The starting design is a nanobody of 124 residues, modelled against a mostly helical surface of an AlpA family phage regulatory protein from Bartonella.

Target sequence: MNEEKLTASIEKISLFEQALLSMRLQRLVNIQDLSIYLGMSMTYIRELVKIGAFPKPIQEGRYLKWDLVEIDRYIEAKKTERDSVELS

Starting nanobody: QVQLQESGGGLVQTGGSLRLSCKASGRGRIVNETAWSRQAPGKQREFVASISSSSGSTYYSGSVKGRFTVSRDNAKETVYLQMNDLKPEDSAVYYCAAVTHDRYSDSDEYSSYWGRGTQVTVSS

Structure prediction before any mutation:
């Protein structure tokens, strides 16, 4: 509510562009946004969490969210290990 | 359905090494990701390491990174966990688990399966 009354400079940005800017600033994301961020299906992410092969979500109120800092570390770790794997 | 069979557990001294195997069997499903987890008595199951069947990319918990190596042999449908520099804190039942999908379907369907576990005991 108070954020909607920010400066006139924010009013120049369309509702679509304002939503995109908000998403860029979000550190904690739900599974739908995470799926888009990673290009992985929500169903696949859920199964990886179930077997422990994916960063655990954080409970934010009644919602489960992922910390993109942890997600980025997870991706970087897999990239480093990929670089050392012999292709076969 | 997929069945996962762990093997290679046993008793080993501190500083020793052990290699676990997780053999997958079953028709009609393809393994996407295999993970190792462990559970000590009175503790929650915790993640150890995982590997992608397609890319070979791996991911490790901080407690085992640098000491444990996960690898795969797709021809044998087997994933390995090489455990070096073992410590008493590593003593646990080790489980493998896999995320799979239908071999003949493009659907967004995934299922996971767990093995029965193999005991690793590290003596001081």
């Amino acid at each position: 509510m108070n954020e909607e009354k920010l400066t006139a400079s924010i009013e120049k940005i369309s509702l679509f562009e304002q939503a995109l800017l908000s998403m860029r600033l979000q550190r904690l994301v739900n599974i739908q946004d995470l799926s888009i961020y990673l290009g992985m299906s929500m169903t696949y992410i859920r199964e990886l969490v179930k077997i422990g092969a994916f960063p655990k979500p954080i409970q934010e109120g009644r919602y489960l969210k992922w910390d993109l800092v942890e997600i980025d570390r997870y991706i970087e770790a897999k990239k480093t290990e990929r670089d050392s794997v012999e292709l076969s | 359905q997929v069945q996962l069979q762990e093997s290679g557990g046993g008793l080993v001294q501190t500083g020793g090494s052990l290699r676990l195997s997780c053999k997958a069997s079953g028709r009609g499903r393809i393994v996407n990701e295999t993970a190792w987890s462990r559970q000590a008595p009175g503790k929650q199951r915790e993640f150890v390491a995982s590997i992608s069947s397609s890319s070979g990319s791996t991911y490790y918990s901080g407690s085992v990174k640098g000491r444990f190596t996960v690898s795969r042999d797709n021809a044998k449908e087997t994933v390995y966990l090489q455990m070096n520099d073992l410590k008493p804190e590593d003593s646990a039942v080790y489980y493998c688990a896999a995320v799979t999908h239908d071999r003949y379907s493009d659907s967004d369907e995934y299922s996971s399966y767990w093995g029965r576990g193999t005991q690793v005991t590290v003596s001081s």

Numbering runs sequentially along each chain, with no antibody scheme. CDR3 lies along the target helix bearing Thr43, Tyr44, Glu47, Leu48 and Ile51, while CDR2 meets a second helix at Tyr74, Ala77, Lys78 and Glu81. CDR1 bridges the two, with its Glu33 forming a salt bridge to target Lys78. All structures and changes in binding here come from computation, not experiment. Substitutions are always in the nanobody and are judged against the parent sequence, the best design up to that point.

The first design combines Ser57Gly in CDR2 with Tyr110Arg in CDR3 and is predicted to improve binding. Ser57 rests against target Lys78, whereas glycine makes a backbone hydrogen bond to it. Arg110 covers target Thr43, Tyr44 and Glu47 just as the tyrosine does, and its positive charge may suit the glutamate. Either change could be responsible, and both enter the parent sequence.

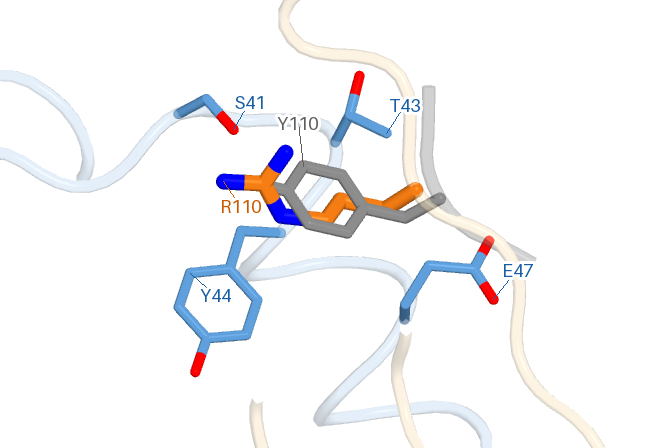
Tyr110Arg beside target Thr43, Tyr44 and Glu47, with the old side chain gray, the new one orange and the target's residues blue. Each close-up shows one of several predicted models, with close polar atoms joined by dashes; the description keeps to bonds found in a majority of the models.

Gly56Glu with Tyr59Thr, both in CDR2, is expected to reduce affinity sharply. Gly56 only grazes target Val85, and glutamate finds no lasting partner. The ring of Tyr59 lies against target Tyr74 and Ala77, but the shorter threonine hardly reaches Tyr74. Nanobody Thr58 also leaves target Glu81. Lost aromatic packing is a plausible cause.

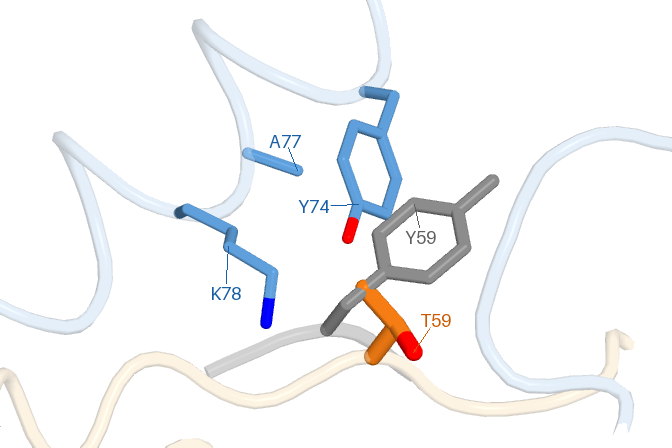
Tyr59Thr with target Tyr74, Ala77 and Lys78.

Ala97Tyr and Ala98Asp in CDR3 together score far below the parent sequence. Ala97 sits against target Ile51, with Ala98 at the edge of that contact. The variant has no reliable placement on the target, so its contacts are unknown. A large ring may crowd this hydrophobic spot, and a carboxylate may be poorly accommodated beside it.

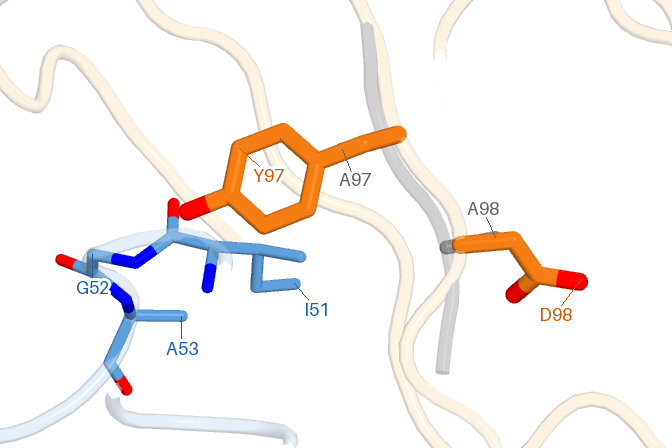
Ala97Tyr and Ala98Asp laid onto the parent's pose, near target Ile51, Gly52 and Ala53.

Pairing Gly57Gln with Ser112Asn is predicted to destabilize the complex severely. In the parent, Gly57 hydrogen-bonds to target Lys78, and Ser112 in CDR3 holds target Glu47 through both backbone and side chain. The binding mode becomes uncertain, perhaps because these close polar contacts leave little room for longer side chains.

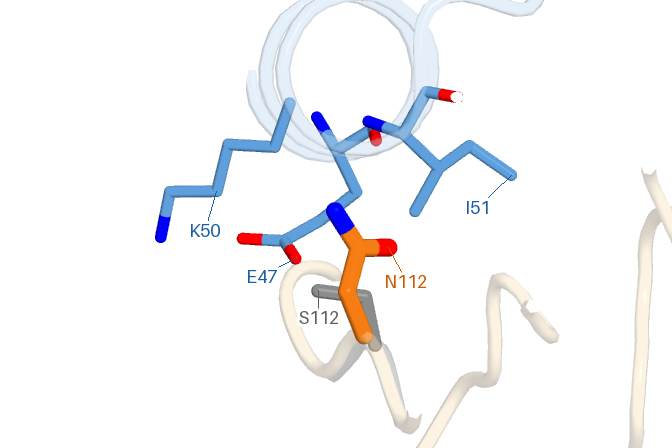
Ser112Asn laid onto the parent's pose, with target Glu47, Lys50 and Ile51.

Ser50Gln and Ser55Asp in CDR2 are expected to enhance affinity. Both serines make only marginal contact. Gln50 reaches far enough to pack against target Ala53 and Tyr74, hydrogen-bonding to the backbone of the former and to the latter as well. Asp55 forms a salt bridge with target Arg82. These gains apparently outweigh the packing lost between nanobody Ala35, Phe47 and Thr58 and target Ile51, Gly52 and Glu81, respectively. Both substitutions are carried forward.

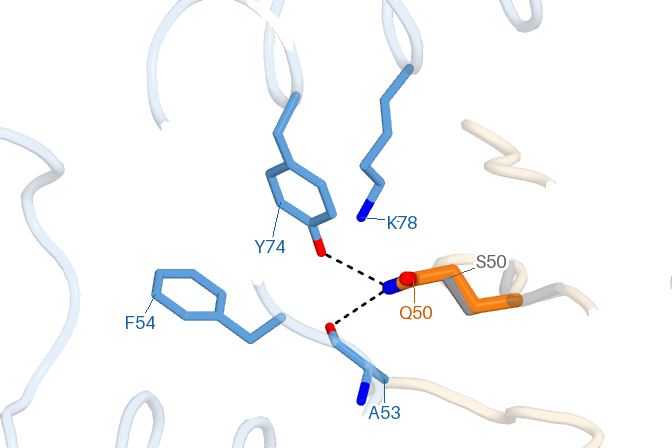
Ser50Gln among target Ala53, Phe54, Tyr74 and Lys78.

The next design, Ser52Arg in CDR2 with the reversion Arg110Tyr, scores below its parent. Ser52 skims target Lys78, while arginine presses against it and brings two positive charges together, probably at a cost. Tyr110 keeps the same packing partners as the arginine it replaces. Elsewhere, nanobody Glu33 gains a hydrogen bond to target Tyr44, and nanobody Asp108 loses contact with target Ser41.

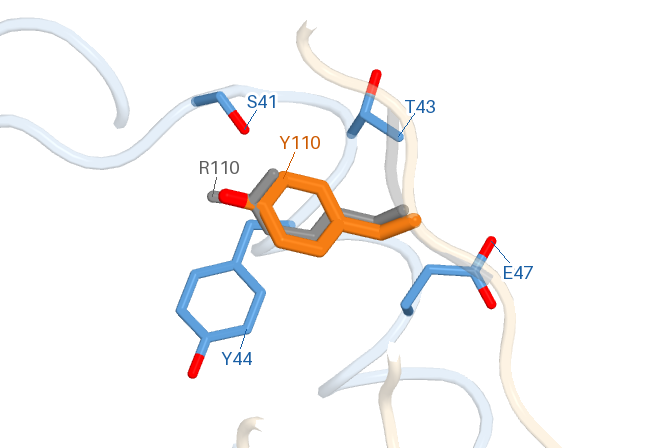
Arg110Tyr with target Ser41, Thr43, Tyr44 and Glu47.

Thr58Lys in CDR2 plus Val99Thr in CDR3 is predicted to impair binding greatly. Thr58 lies loosely by target Ala77, Lys78 and Glu81, whereas Val99 nestles among target Tyr44, Glu47, Leu48 and Ile51. No dependable complex emerges. Threonine has valine's shape but would put a hydroxyl into a largely hydrophobic patch, and the new lysine could repel Lys78.

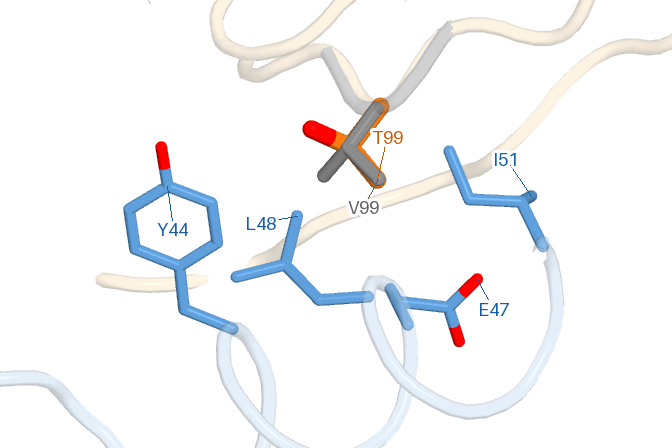
Val99Thr laid onto the parent's pose, among target Tyr44, Glu47, Leu48 and Ile51.

With Ser52Tyr and Gly57Glu, predicted binding is greatly diminished. The original residues both brush target Lys78, and Gly57 by now has only light contact with it and with target Arg82. Glutamate might seem a match for this basic patch, but the variant cannot be placed with confidence. Added bulk within CDR2 may be the difficulty.

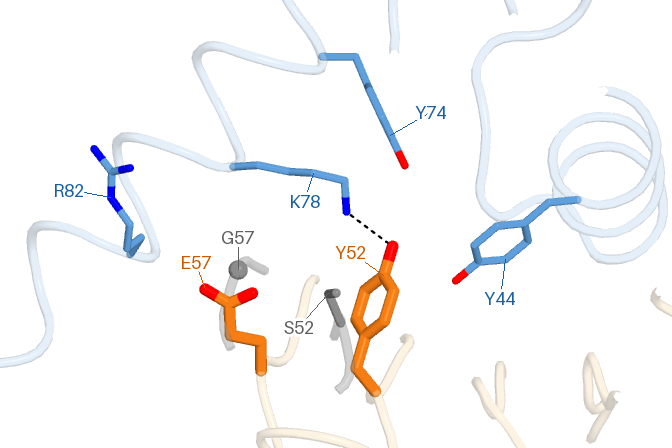
Ser52Tyr and Gly57Glu with target Tyr44, Tyr74, Lys78 and Arg82.

Thr58Lys combined with Ala97Trp scores far below the parent sequence, again without a trustworthy pose. Tryptophan, like tyrosine before it, may be too large for the space Ala97 occupies against target Ile51. However, Lys58 also appears in the Val99Thr design and could account for both results.

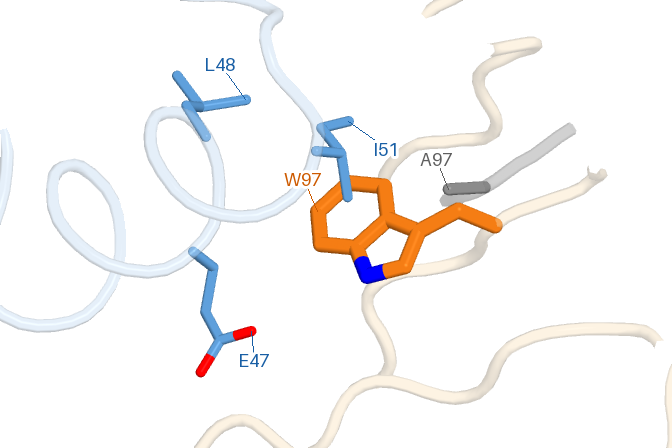
Ala97Trp near target Glu47, Leu48 and Ile51.

Arg110Asn and Ser111Ile in CDR3 are expected to reduce affinity. Asn110 still packs against target Thr43 and Tyr44 and adds a hydrogen bond to the Tyr44 backbone, but it gives up arginine's contact with target Glu47. Ile111 is as peripheral to Glu47 as the serine is, and nanobody Asp108 slips from target Ser41. The new bond seems not to repay these losses.

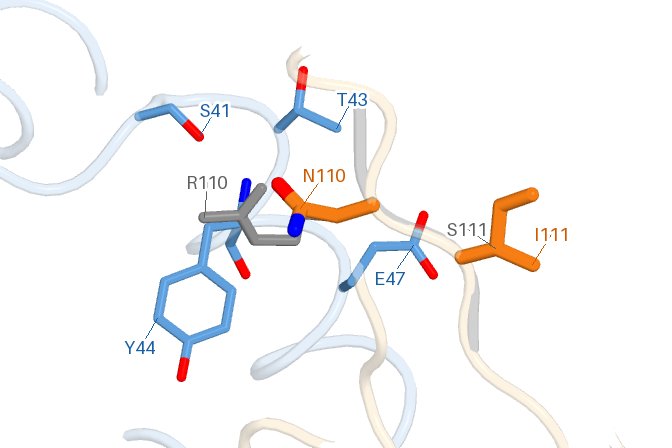
Arg110Asn and Ser111Ile with target Ser41, Thr43, Tyr44 and Glu47.

Gly57Phe with Arg110Lys is predicted to destabilize the complex markedly. Lys110 retains arginine's charge and packing partners, and Phe57 packs against target Lys78 and Arg82, which glycine scarcely meets. Yet nanobody Glu33 loses its salt bridge to Lys78, and nanobody Gln50 no longer packs against target Tyr74. The ring may be gaining contact at the expense of more useful interactions.

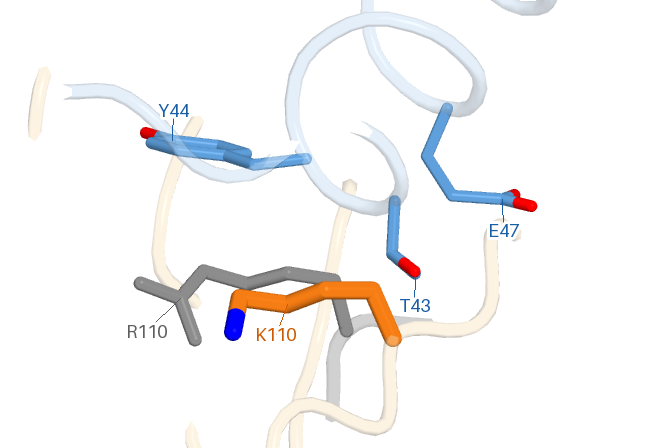
Arg110Lys beside target Thr43, Tyr44 and Glu47.

Asn32Asp in CDR1 and Thr58Ser in CDR2 are predicted to boost binding. Asp32 rests on target Tyr44 as asparagine does. Ser58, a methyl group smaller, settles against target Glu81, which threonine only grazes, while nanobody Tyr59 loses packing with target Lys78. These modest shifts do not clearly explain the gain. The pair joins the parent sequence.

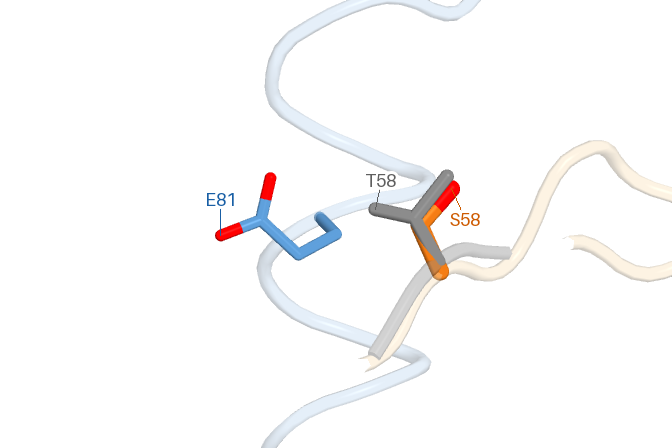
Thr58Ser next to target Glu81.

Asp32Glu together with Tyr59Arg scores far below this parent. The longer Glu32 largely loses touch with target Tyr44. Arg59 keeps contact with target Tyr74 and hydrogen-bonds to the backbone of target Ala53, but leaves target Ala77. Nanobody Glu33 gains contacts with Tyr44, and nanobody Lys65 pairs with target Glu81. Against that, Gln50 loses its hold on Tyr74, and Ser52 loses a hydrogen bond it makes to target Lys78 in the parent. Disruption of this CDR2 network probably outweighs the gains.

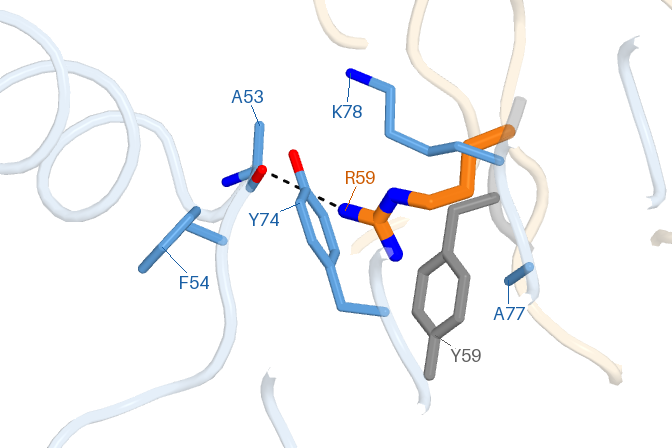
Tyr59Arg with target Ala53, Tyr74, Ala77 and Lys78.

The reversions Gln50Ser and Arg110Tyr are expected to reduce affinity steeply. The nanobody adopts a different pose: Ser50 hydrogen-bonds to target Ser41, away from Ala53 and Tyr74, and Tyr110 moves to target Asn30, Ile31 and Gln32. Since the earlier Arg110Tyr design stays in place with Gln50 present, the glutamine may help fix the orientation.

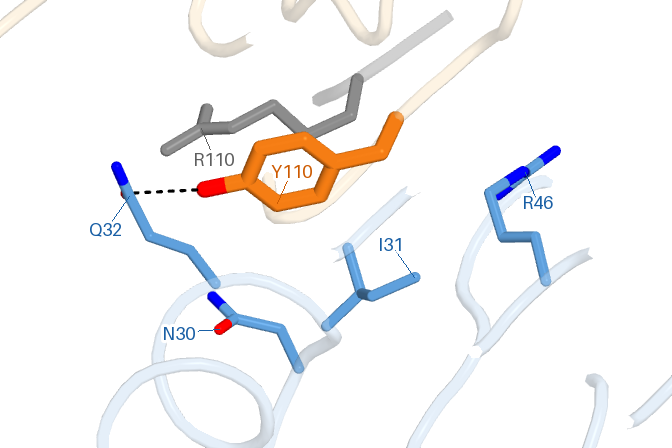
Arg110Tyr near target Asn30, Ile31, Gln32 and Arg46, with the old binder laid onto the new pose.

Asp55Trp with Gly57Glu is predicted to diminish binding substantially. Asp55 lies against target Arg82, whereas tryptophan has no stable contact, and Glu57 merely brushes target Lys78. Nanobody Ser52 loses its hydrogen bond to Lys78, and Ser58 comes away from target Glu81. Moving the negative charge along the loop apparently cannot replace the aspartate, although the added bulk may also matter.

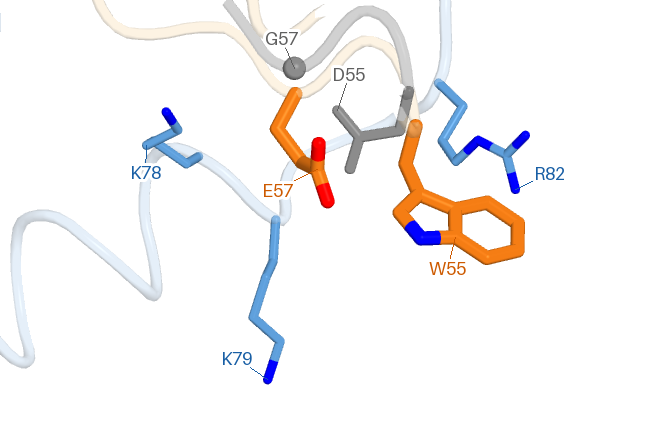
Gly57Glu and Asp55Trp with target Lys78, Lys79 and Arg82.

Gln50Ser and Asp55Ser, which restore both original serines, score far below the parent sequence. The pose shifts, and the short side chains hardly reach target Ala53 and Arg82. The hydrogen bonds of Gln50 disappear, as does the one from nanobody Ser52 to target Lys78. This supports the value of Gln50 and Asp55 as a pair without separating their contributions.

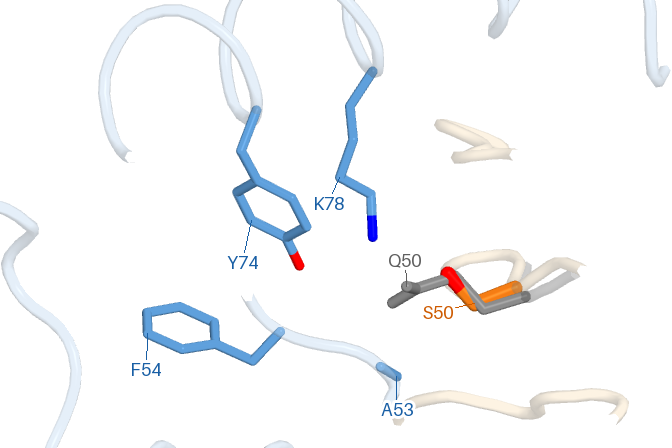
Gln50Ser with target Ala53, Phe54, Tyr74 and Lys78.

The best design overall carries Asn32Asp, Ser50Gln, Ser55Asp, Ser57Gly, Thr58Ser and Tyr110Arg. It is predicted to bind far better than the starting nanobody, with a confidently modelled interface.

Final nanobody: QVQLQESGGGLVQTGGSLRLSCKASGRGRIVDETAWSRQAPGKQREFVAQISSSDGGSYYSGSVKGRFTVSRDNAKETVYLQMNDLKPEDSAVYYCAAVTHDRYSDSDERSSYWGRGTQVTVSS

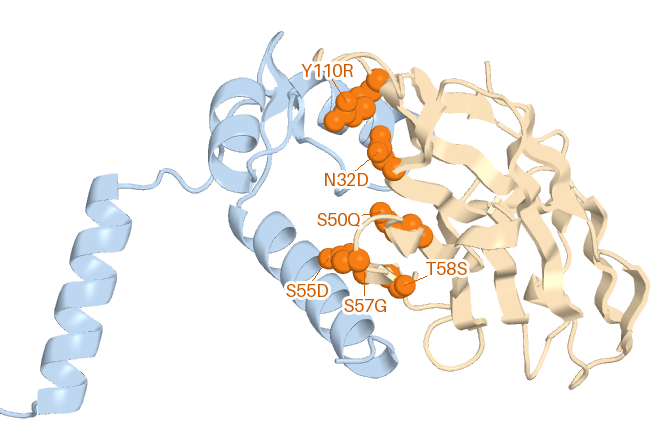
The whole final complex, with the target pale blue, the nanobody pale orange and the side chains that differ from the start as orange spheres.

The predictions favor a binder that grips both helices, though paired substitutions leave each single preference an inference. On the first helix, they favor compact hydrophobic residues, Ala97 and Val99, at the patch around target Leu48 and Ile51, backed by framework Trp114. Target Glu47 suits the hydrogen bonds of Ser112 and the reach of Arg110, and target Tyr44 suits the short Asp32.

On the second helix, they favor Gln50 spanning target Ala53 and Tyr74, with the aromatic Tyr59 over Tyr74 and Ala77. Acidic Glu33 and Asp55 complement target Lys78 and Arg82, while small residues at nanobody positions 52, 57 and 58 appear to let CDR2 sit close. The changes to avoid are bulk at positions 57 and 97, added polarity near target Ile51, positive charge beside target Lys78, and new contacts that come at the cost of Gln50's hold on target Tyr74.